# Nanobody mutations against a bacterial ester cyclase

Target, a bacterial ester cyclase: MTDARTVIDAHIDAFNTREPANEPWSSDAELIAPGGSFAGRDQVLGFLSVFQGAFPDGRLSVHSYVIDAEHASVEGVFAGVHDGVLQSPQGAVDPTGRSVTFRWSATYGVRGSELVSEHLYFDQLDFLGQLGLLPG

Starting nanobody (VHH): ELQLVESGGGLVQAGGSLTVSCAASGDTKNVRFMGWSRQAPGKERELVAEIHPKEMPNYADTVKGRFTISRDNAKNTLYLQMNSLKPEDTAMYYCAAWTRNKDGKGYYHWGQGTQVTVSG

The predicted pose of the binder on its target:
Amino acid sequence: MTDARTVIDAHIDAFNTREPANEPWSSDAELIAPGGSFAGRDQVLGFLSVFQGAFPDGRLSVHSYVIDAEHASVEGVFAGVHDGVLQSPQGAVDPTGRSVTFRWSATYGVRGSELVSEHLYFDQLDFLGQLGLLPG
Amino acid sequence: ELQLVESGGGLVQAGGSLTVSCAASGDTKNVRFMGWSRQAPGKERELVAEIHPKEMPNYADTVKGRFTISRDNAKNTLYLQMNSLKPEDTAMYYCAAWTRNKDGKGYYHWGQGTQVTVSG
């Protein structure tokens, strides 16, 4: 039996190494994030690839876990330099060369060795502000 | 081939200070960032600090204000200055480097570690 920490760590490692085939997302996975929701493994990987593309050296790190049998809550940091194109529903943003460091938290649903859900929270205003993309 | 060799570990009294080093040699061109992780007996390896040339250093909450990471690019050497050491800082300290190859994939490289033991 694979515990939730092992499954979450597999996701973090796959994200950081750009190995989508190693991602533990199930075929019926869902991800809810600020500004959107994503259904199925392919859409979830698509969402993750937006950050990987915009931040070629970007990485996730987990700073704390609270783990239950079928769920885990996580606090972590994303850090990276905006050296790639940021693809968004509102359009592409050319590399700014700015760095970001922002805290995120998520609740994961786990089923066996797979991730079946992520409810992701982070401060979008802070993120955009660090990139110099806020109006005014 | 990239090689990472840690040094500077040892026994130190609580409240003391210690600096550990990591010399990077060989195929260093593709290194994008470096860092330190640690593993205490019976615990999982945990991130301590990391540094990217274009970013502010990132620290674990448990070491902020006490530890300072730095990198001497001319010497390809990574440092961790550890102040106000506590017994819970006792661990094997591992140097890490992250490289990105031409296909966009990332790889972690690890040293063999240096032991830090904090008594008292």

The site spanned a target strand surface carrying Arg59, His63, Val77, Ala79, Gly80 and Val81, a loop containing Pro56 and Asp57, and the stretch from Asn16 to Glu19. Numbering is sequential along each chain and follows no antibody scheme. All structures and binding outcomes here are predictions, with no affinity measurements behind them.

Each step was compared with the working design, the best sequence up to that point. Mutations were all in the nanobody and were carried forward only where stated.

Step 1. p.Met56Ile changed a CDR2 residue that had no consistent contact with the target. The result was a predicted loss. The variant could not be placed reliably, and the contacts did not explain why.

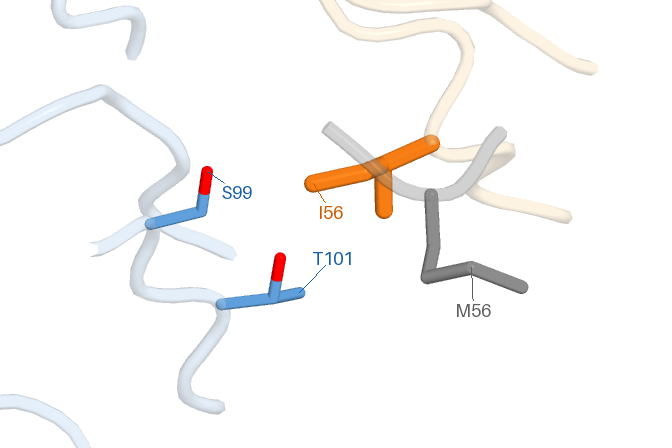
p.Met56Ile near target Ser99 and Thr101, with the old side chain gray, the new one orange and target residues blue. These views use one predicted model apiece and draw its polar contacts as dashes; the text follows the consensus of the predictions, so the two can differ.

Step 2. p.Glu55Asp shortened a CDR2 side chain that formed a salt bridge with target Arg59 and lay against Gly80 and Val81. This was expected to hurt binding. No dependable binding mode emerged; aspartate keeps the charge but may have lacked the reach.

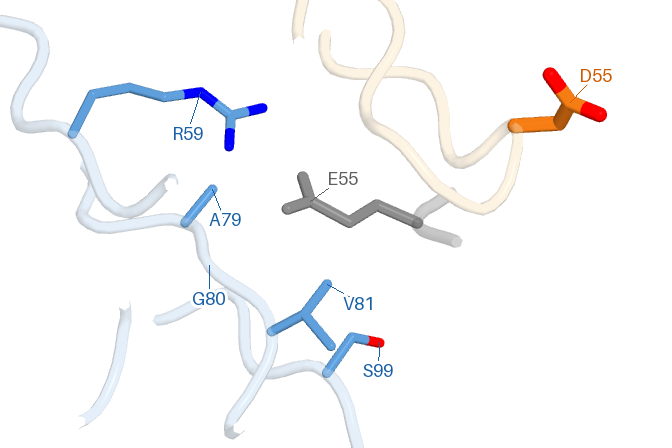
p.Glu55Asp laid onto the earlier design's pose, with target Arg59, Gly80 and Val81.

Step 3. p.His52Leu replaced a CDR2 histidine that rested against target Asp57 and hydrogen-bonded to it. The mutation was predicted to destabilize the complex. Its geometry was uncertain, but leucine's inability to form that bond was a plausible cause.

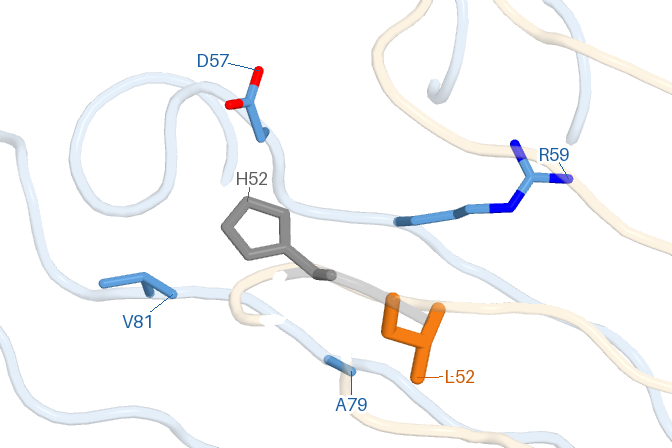
p.His52Leu with target Asp57, Arg59, Ala79 and Val81.

Step 4. p.Gly104Tyr added a ring at a CDR3 position that only grazed target Arg18. A large loss was predicted. The nanobody had no clear placement, and the loop may have needed glycine's flexibility or small size.

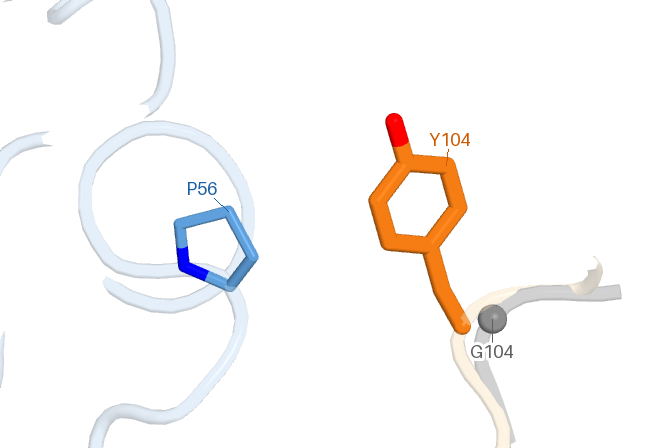
p.Gly104Tyr near target Pro56.

Step 5. p.Trp98Asn exchanged a CDR3 tryptophan that hydrogen-bonded to the backbone of target Asn16 and leaned on Asp57. It was predicted to be strongly deleterious. No trustworthy complex resulted. Asparagine can donate a hydrogen bond, but was probably too small to span the same space.

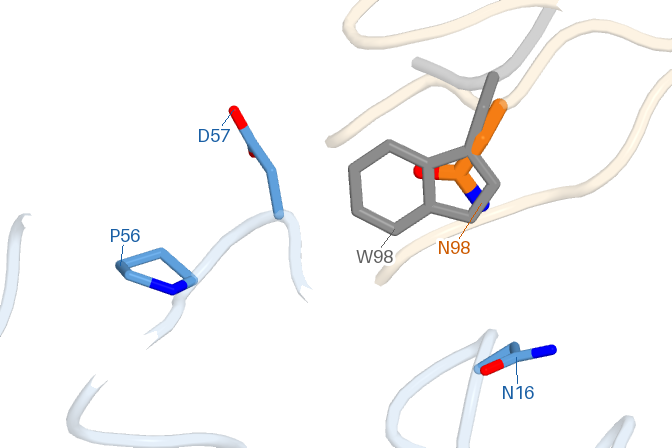
p.Trp98Asn with target Asn16, Pro56 and Asp57.

Step 6. p.Arg32Tyr altered a CDR1 residue that touched target Asp57 and formed a salt bridge with it. The change was predicted to be neutral, and Arg32 stayed. Tyrosine still lay against Asp57, suggesting that the charge was dispensable. Other shifts may have balanced out: binder Phe33 and Glu50 gained contacts, while Lys54 and Glu55 lost their salt bridges to target Asp83 and Arg59.

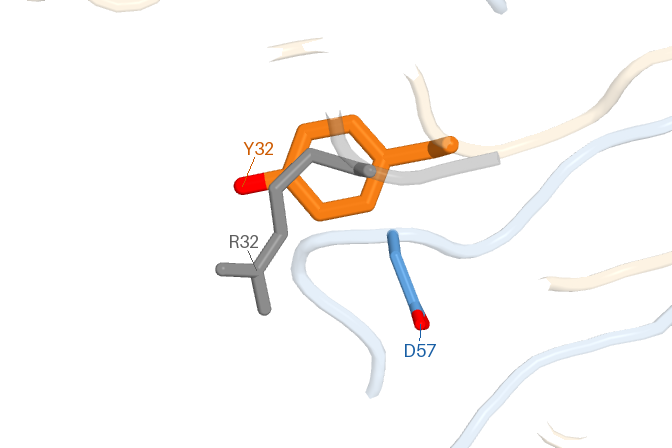
p.Arg32Tyr beside target Asp57.

Step 7. p.Asn58Ile changed a CDR2 residue in marginal contact with target Ser61, His63 and Val77. It gave a large predicted gain and entered the working design. Isoleucine only brushed target Arg59, His63 and Ala79, and binder Lys54 lost its salt bridge to Asp83, so the contacts alone did not explain the gain. A nonpolar side chain may have better suited the surface around target Val77 and Ala79.

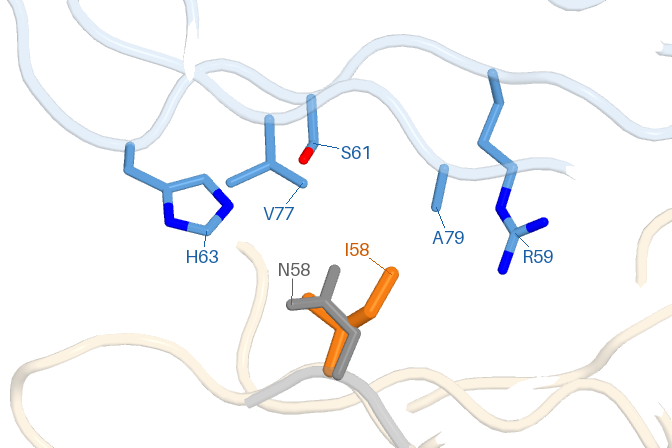
p.Asn58Ile with target Arg59, Ser61, His63, Val77 and Ala79.

Step 8. p.Lys54Ala trimmed a CDR2 lysine that lay against target Val81. This was expected to hurt binding badly. The variant's position was unresolved. With the Asp83 salt bridge already gone, the cost may have come from losing lysine's hydrocarbon stem or its overall charge.

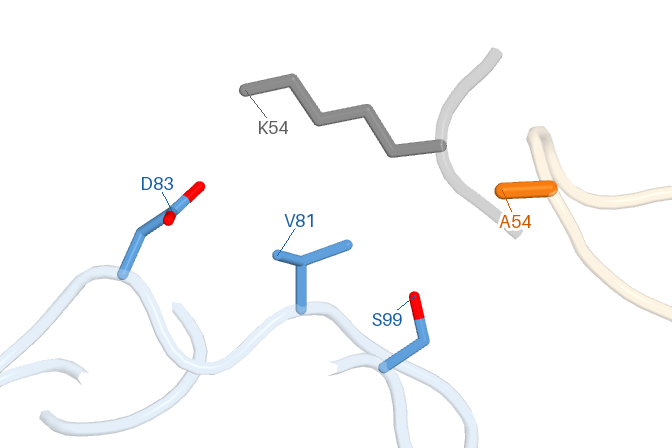
p.Lys54Ala with target Val81, Asp83 and Ser99.

Step 9. p.Trp98Asn was repeated, now alongside Ile58, with the tryptophan still bonded to the backbone of target Asn16 and touching Asp57. The predicted loss was again large. No reliable placement was found, suggesting that Ile58 could not compensate for the missing ring.

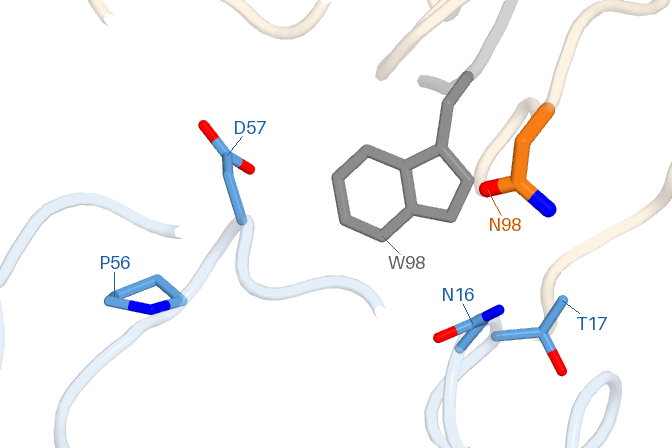
p.Trp98Asn with target Asn16, Thr17, Pro56 and Asp57.

Step 10. p.His52Arg put a long, positive side chain in place of the histidine hydrogen-bonded to target Asp57. It was predicted to destabilize the complex severely. The binding geometry was left uncertain. Although arginine complements aspartate in charge, it may not have fitted where the compact ring did.

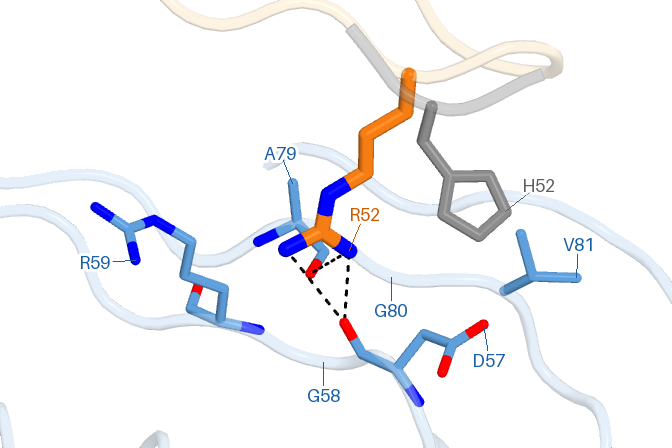
p.His52Arg with target Asp57, Arg59, Ala79 and Val81.

Step 11. p.Phe33Trp enlarged a CDR1 ring that rested on target Arg59. The mutation was predicted to be beneficial and joined Ile58 in the working design. Tryptophan kept that contact, reached target Ala79 and hydrogen-bonded to the Asp57 backbone, so its broader ring and NH donor probably both contributed. Binder Leu47 also met target His63, and Met56 took over target Gly80 and Val81 from Glu55, which lost its salt bridge to Arg59.

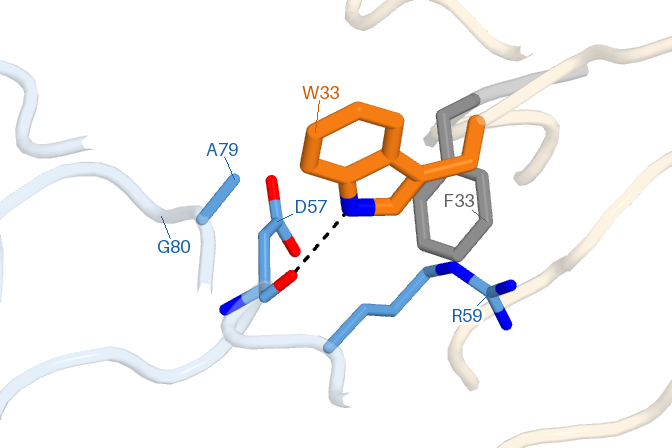
p.Phe33Trp with target Asp57, Arg59, Ala79 and Gly80.

Step 12. p.His52Phe swapped the ring bonded to target Asp57 for a nonpolar one. A large predicted loss followed. Phenylalanine contacted target Ala79 instead, and binder Met56 left Gly80 and Val81, although binder Tyr108 gained contact with target Asp13. A ring without histidine's polar nitrogens was apparently not enough.

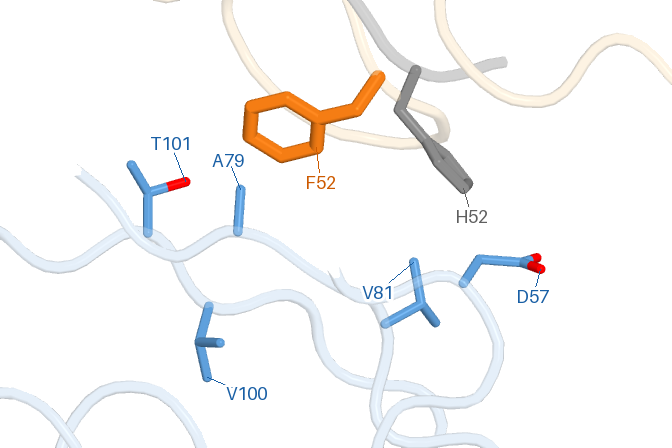
p.His52Phe with target Asp57, Ala79 and Val81.

Step 13. p.Tyr108Ala removed a CDR3 ring that touched target Asn16, Thr17 and Arg59 and hydrogen-bonded to Asn16 and Arg59. Predicted binding was about the same, and Tyr108 stayed. Alanine made no lasting target contact, so the tyrosine's interactions seemed to bring little net benefit, for reasons the contacts did not reveal.

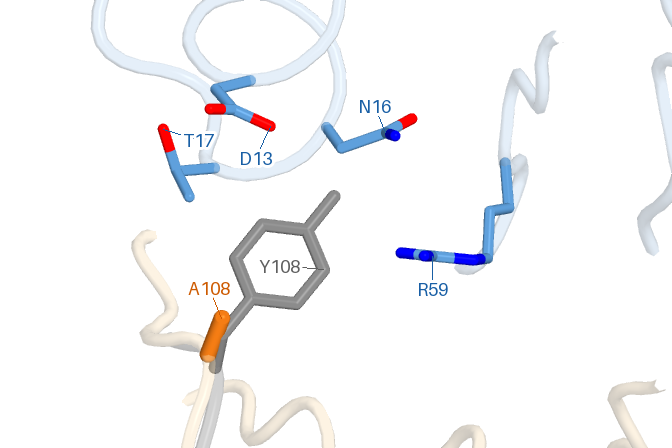
p.Tyr108Ala with target Asp13, Asn16, Thr17 and Arg59.

Step 14. p.Gly106Phe added a side chain where the CDR3 backbone hydrogen-bonded to the backbone of target Thr17. This was predicted to be deleterious. The bond survived, and the ring met target Thr17, Arg18 and Pro56. However, binder Trp98 lost its hydrogen bond to target Asn16 and Tyr108 lost its packing there, suggesting that the added bulk disturbed its neighbours.

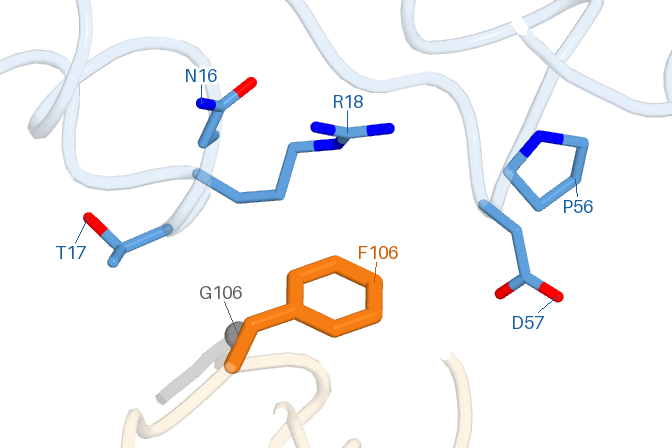
p.Gly106Phe with target Asn16, Thr17, Arg18 and Pro56.

Step 15. p.Met56Gln introduced an amide where methionine now lay across target Gly80, Val81 and Ser99. It was expected to hurt considerably. Glutamine held no persistent contact with the target. The two side chains are similar in length, so the patch probably favored methionine's nonpolar character.

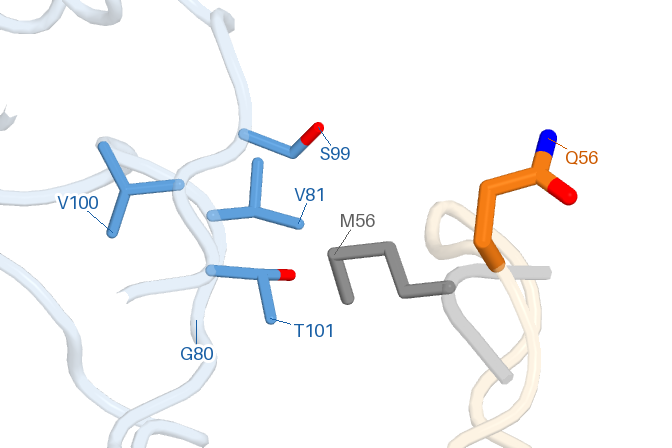
p.Met56Gln with target Gly80, Val81 and Ser99.

Step 16. p.Ile58Met replaced the branched side chain now resting on target Val77. The predicted loss was large. Methionine kept that contact and reached target Ala79 and Thr101, but binder Leu47 lost His63. The longer, more flexible chain may have fitted less well despite touching more of the target.

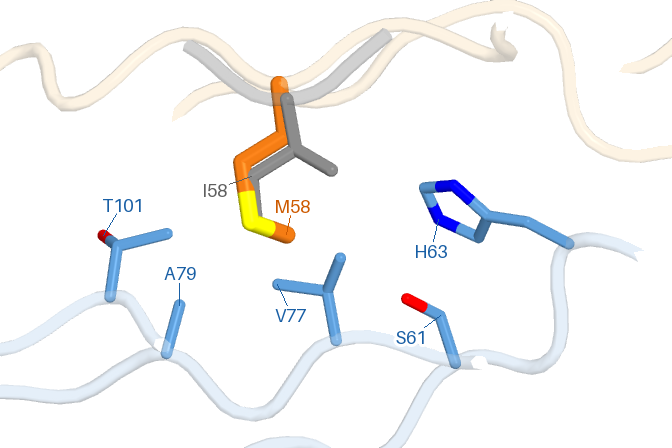
p.Ile58Met with target His63, Val77, Ala79 and Thr101.

Step 17. p.His52Val placed a small, branched residue at the position hydrogen-bonded to target Asp57. It was predicted to be highly deleterious. Valine touched target Ala79 instead, binder Met56 lost Gly80 and Val81, and Tyr108 lost its packing against Asn16. Binder Lys64 also approached the similarly charged target Arg103. Losing the Asp57 bond may have shifted the wider interface.

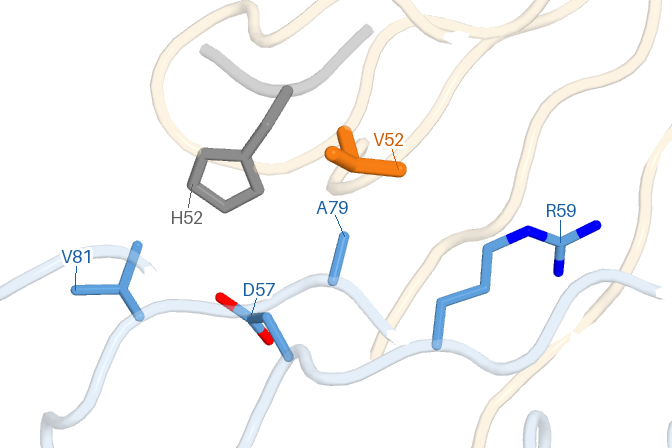
p.His52Val with target Asp57, Arg59, Ala79 and Val81.

Step 18. p.Ile58Val took one carbon from the side chain touching target Val77. The mutation was predicted to be neutral, and Ile58 stayed. Valine preserved the contact, suggesting that a compact, branched, nonpolar residue was sufficient.

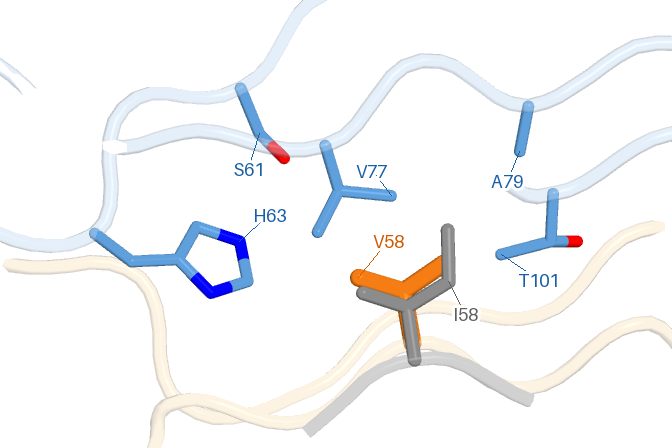
p.Ile58Val with target Ser61, His63, Val77 and Ala79.

The best design overall carried p.Phe33Trp + p.Asn58Ile. It showed a large predicted gain over the start, with moderate confidence in the modelled interface.

Final nanobody: ELQLVESGGGLVQAGGSLTVSCAASGDTKNVRWMGWSRQAPGKERELVAEIHPKEMPIYADTVKGRFTISRDNAKNTLYLQMNSLKPEDTAMYYCAAWTRNKDGKGYYHWGQGTQVTVSG

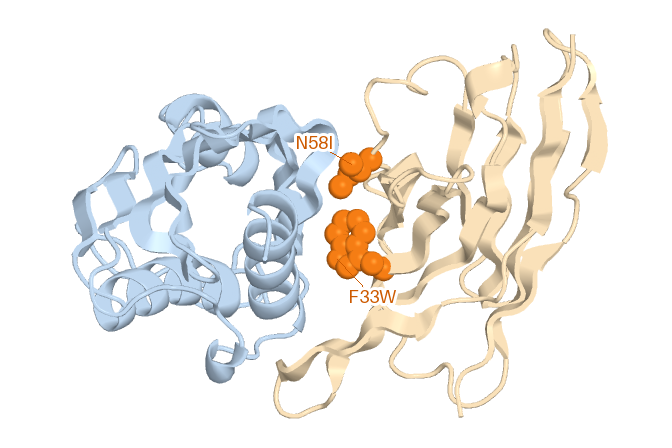
The final complex, with the target pale blue, the nanobody pale orange, and its Trp33 and Ile58 side chains as orange spheres.

Against this target, the predictions favored a binder that surrounded Asp57 with hydrogen-bonding rings. Binder His52 bonded to that residue, Trp33 bonded to its backbone while covering target Arg59 and Ala79, and Trp98 reached from it to target Asn16. On the strand surface, they favored isoleucine or valine at binder position 58 against target Val77, with Met56 and Lys54 against target Val81. Glutamate was preferred to aspartate at position 55, though this was tested only in the starting design. Binder positions 32 and 108 were more forgiving, accepting tyrosine and alanine respectively.

The predictions argued against leucine, arginine, phenylalanine or valine at binder position 52, alanine at 54, isoleucine or glutamine at 56, asparagine or methionine at 58, and asparagine at 98. They also favored keeping Gly104 and Gly106 over adding aromatic rings there. Extra contacts were no guarantee of a predicted gain: Phe106 and Met58 each touched more of the target, yet both fared worse.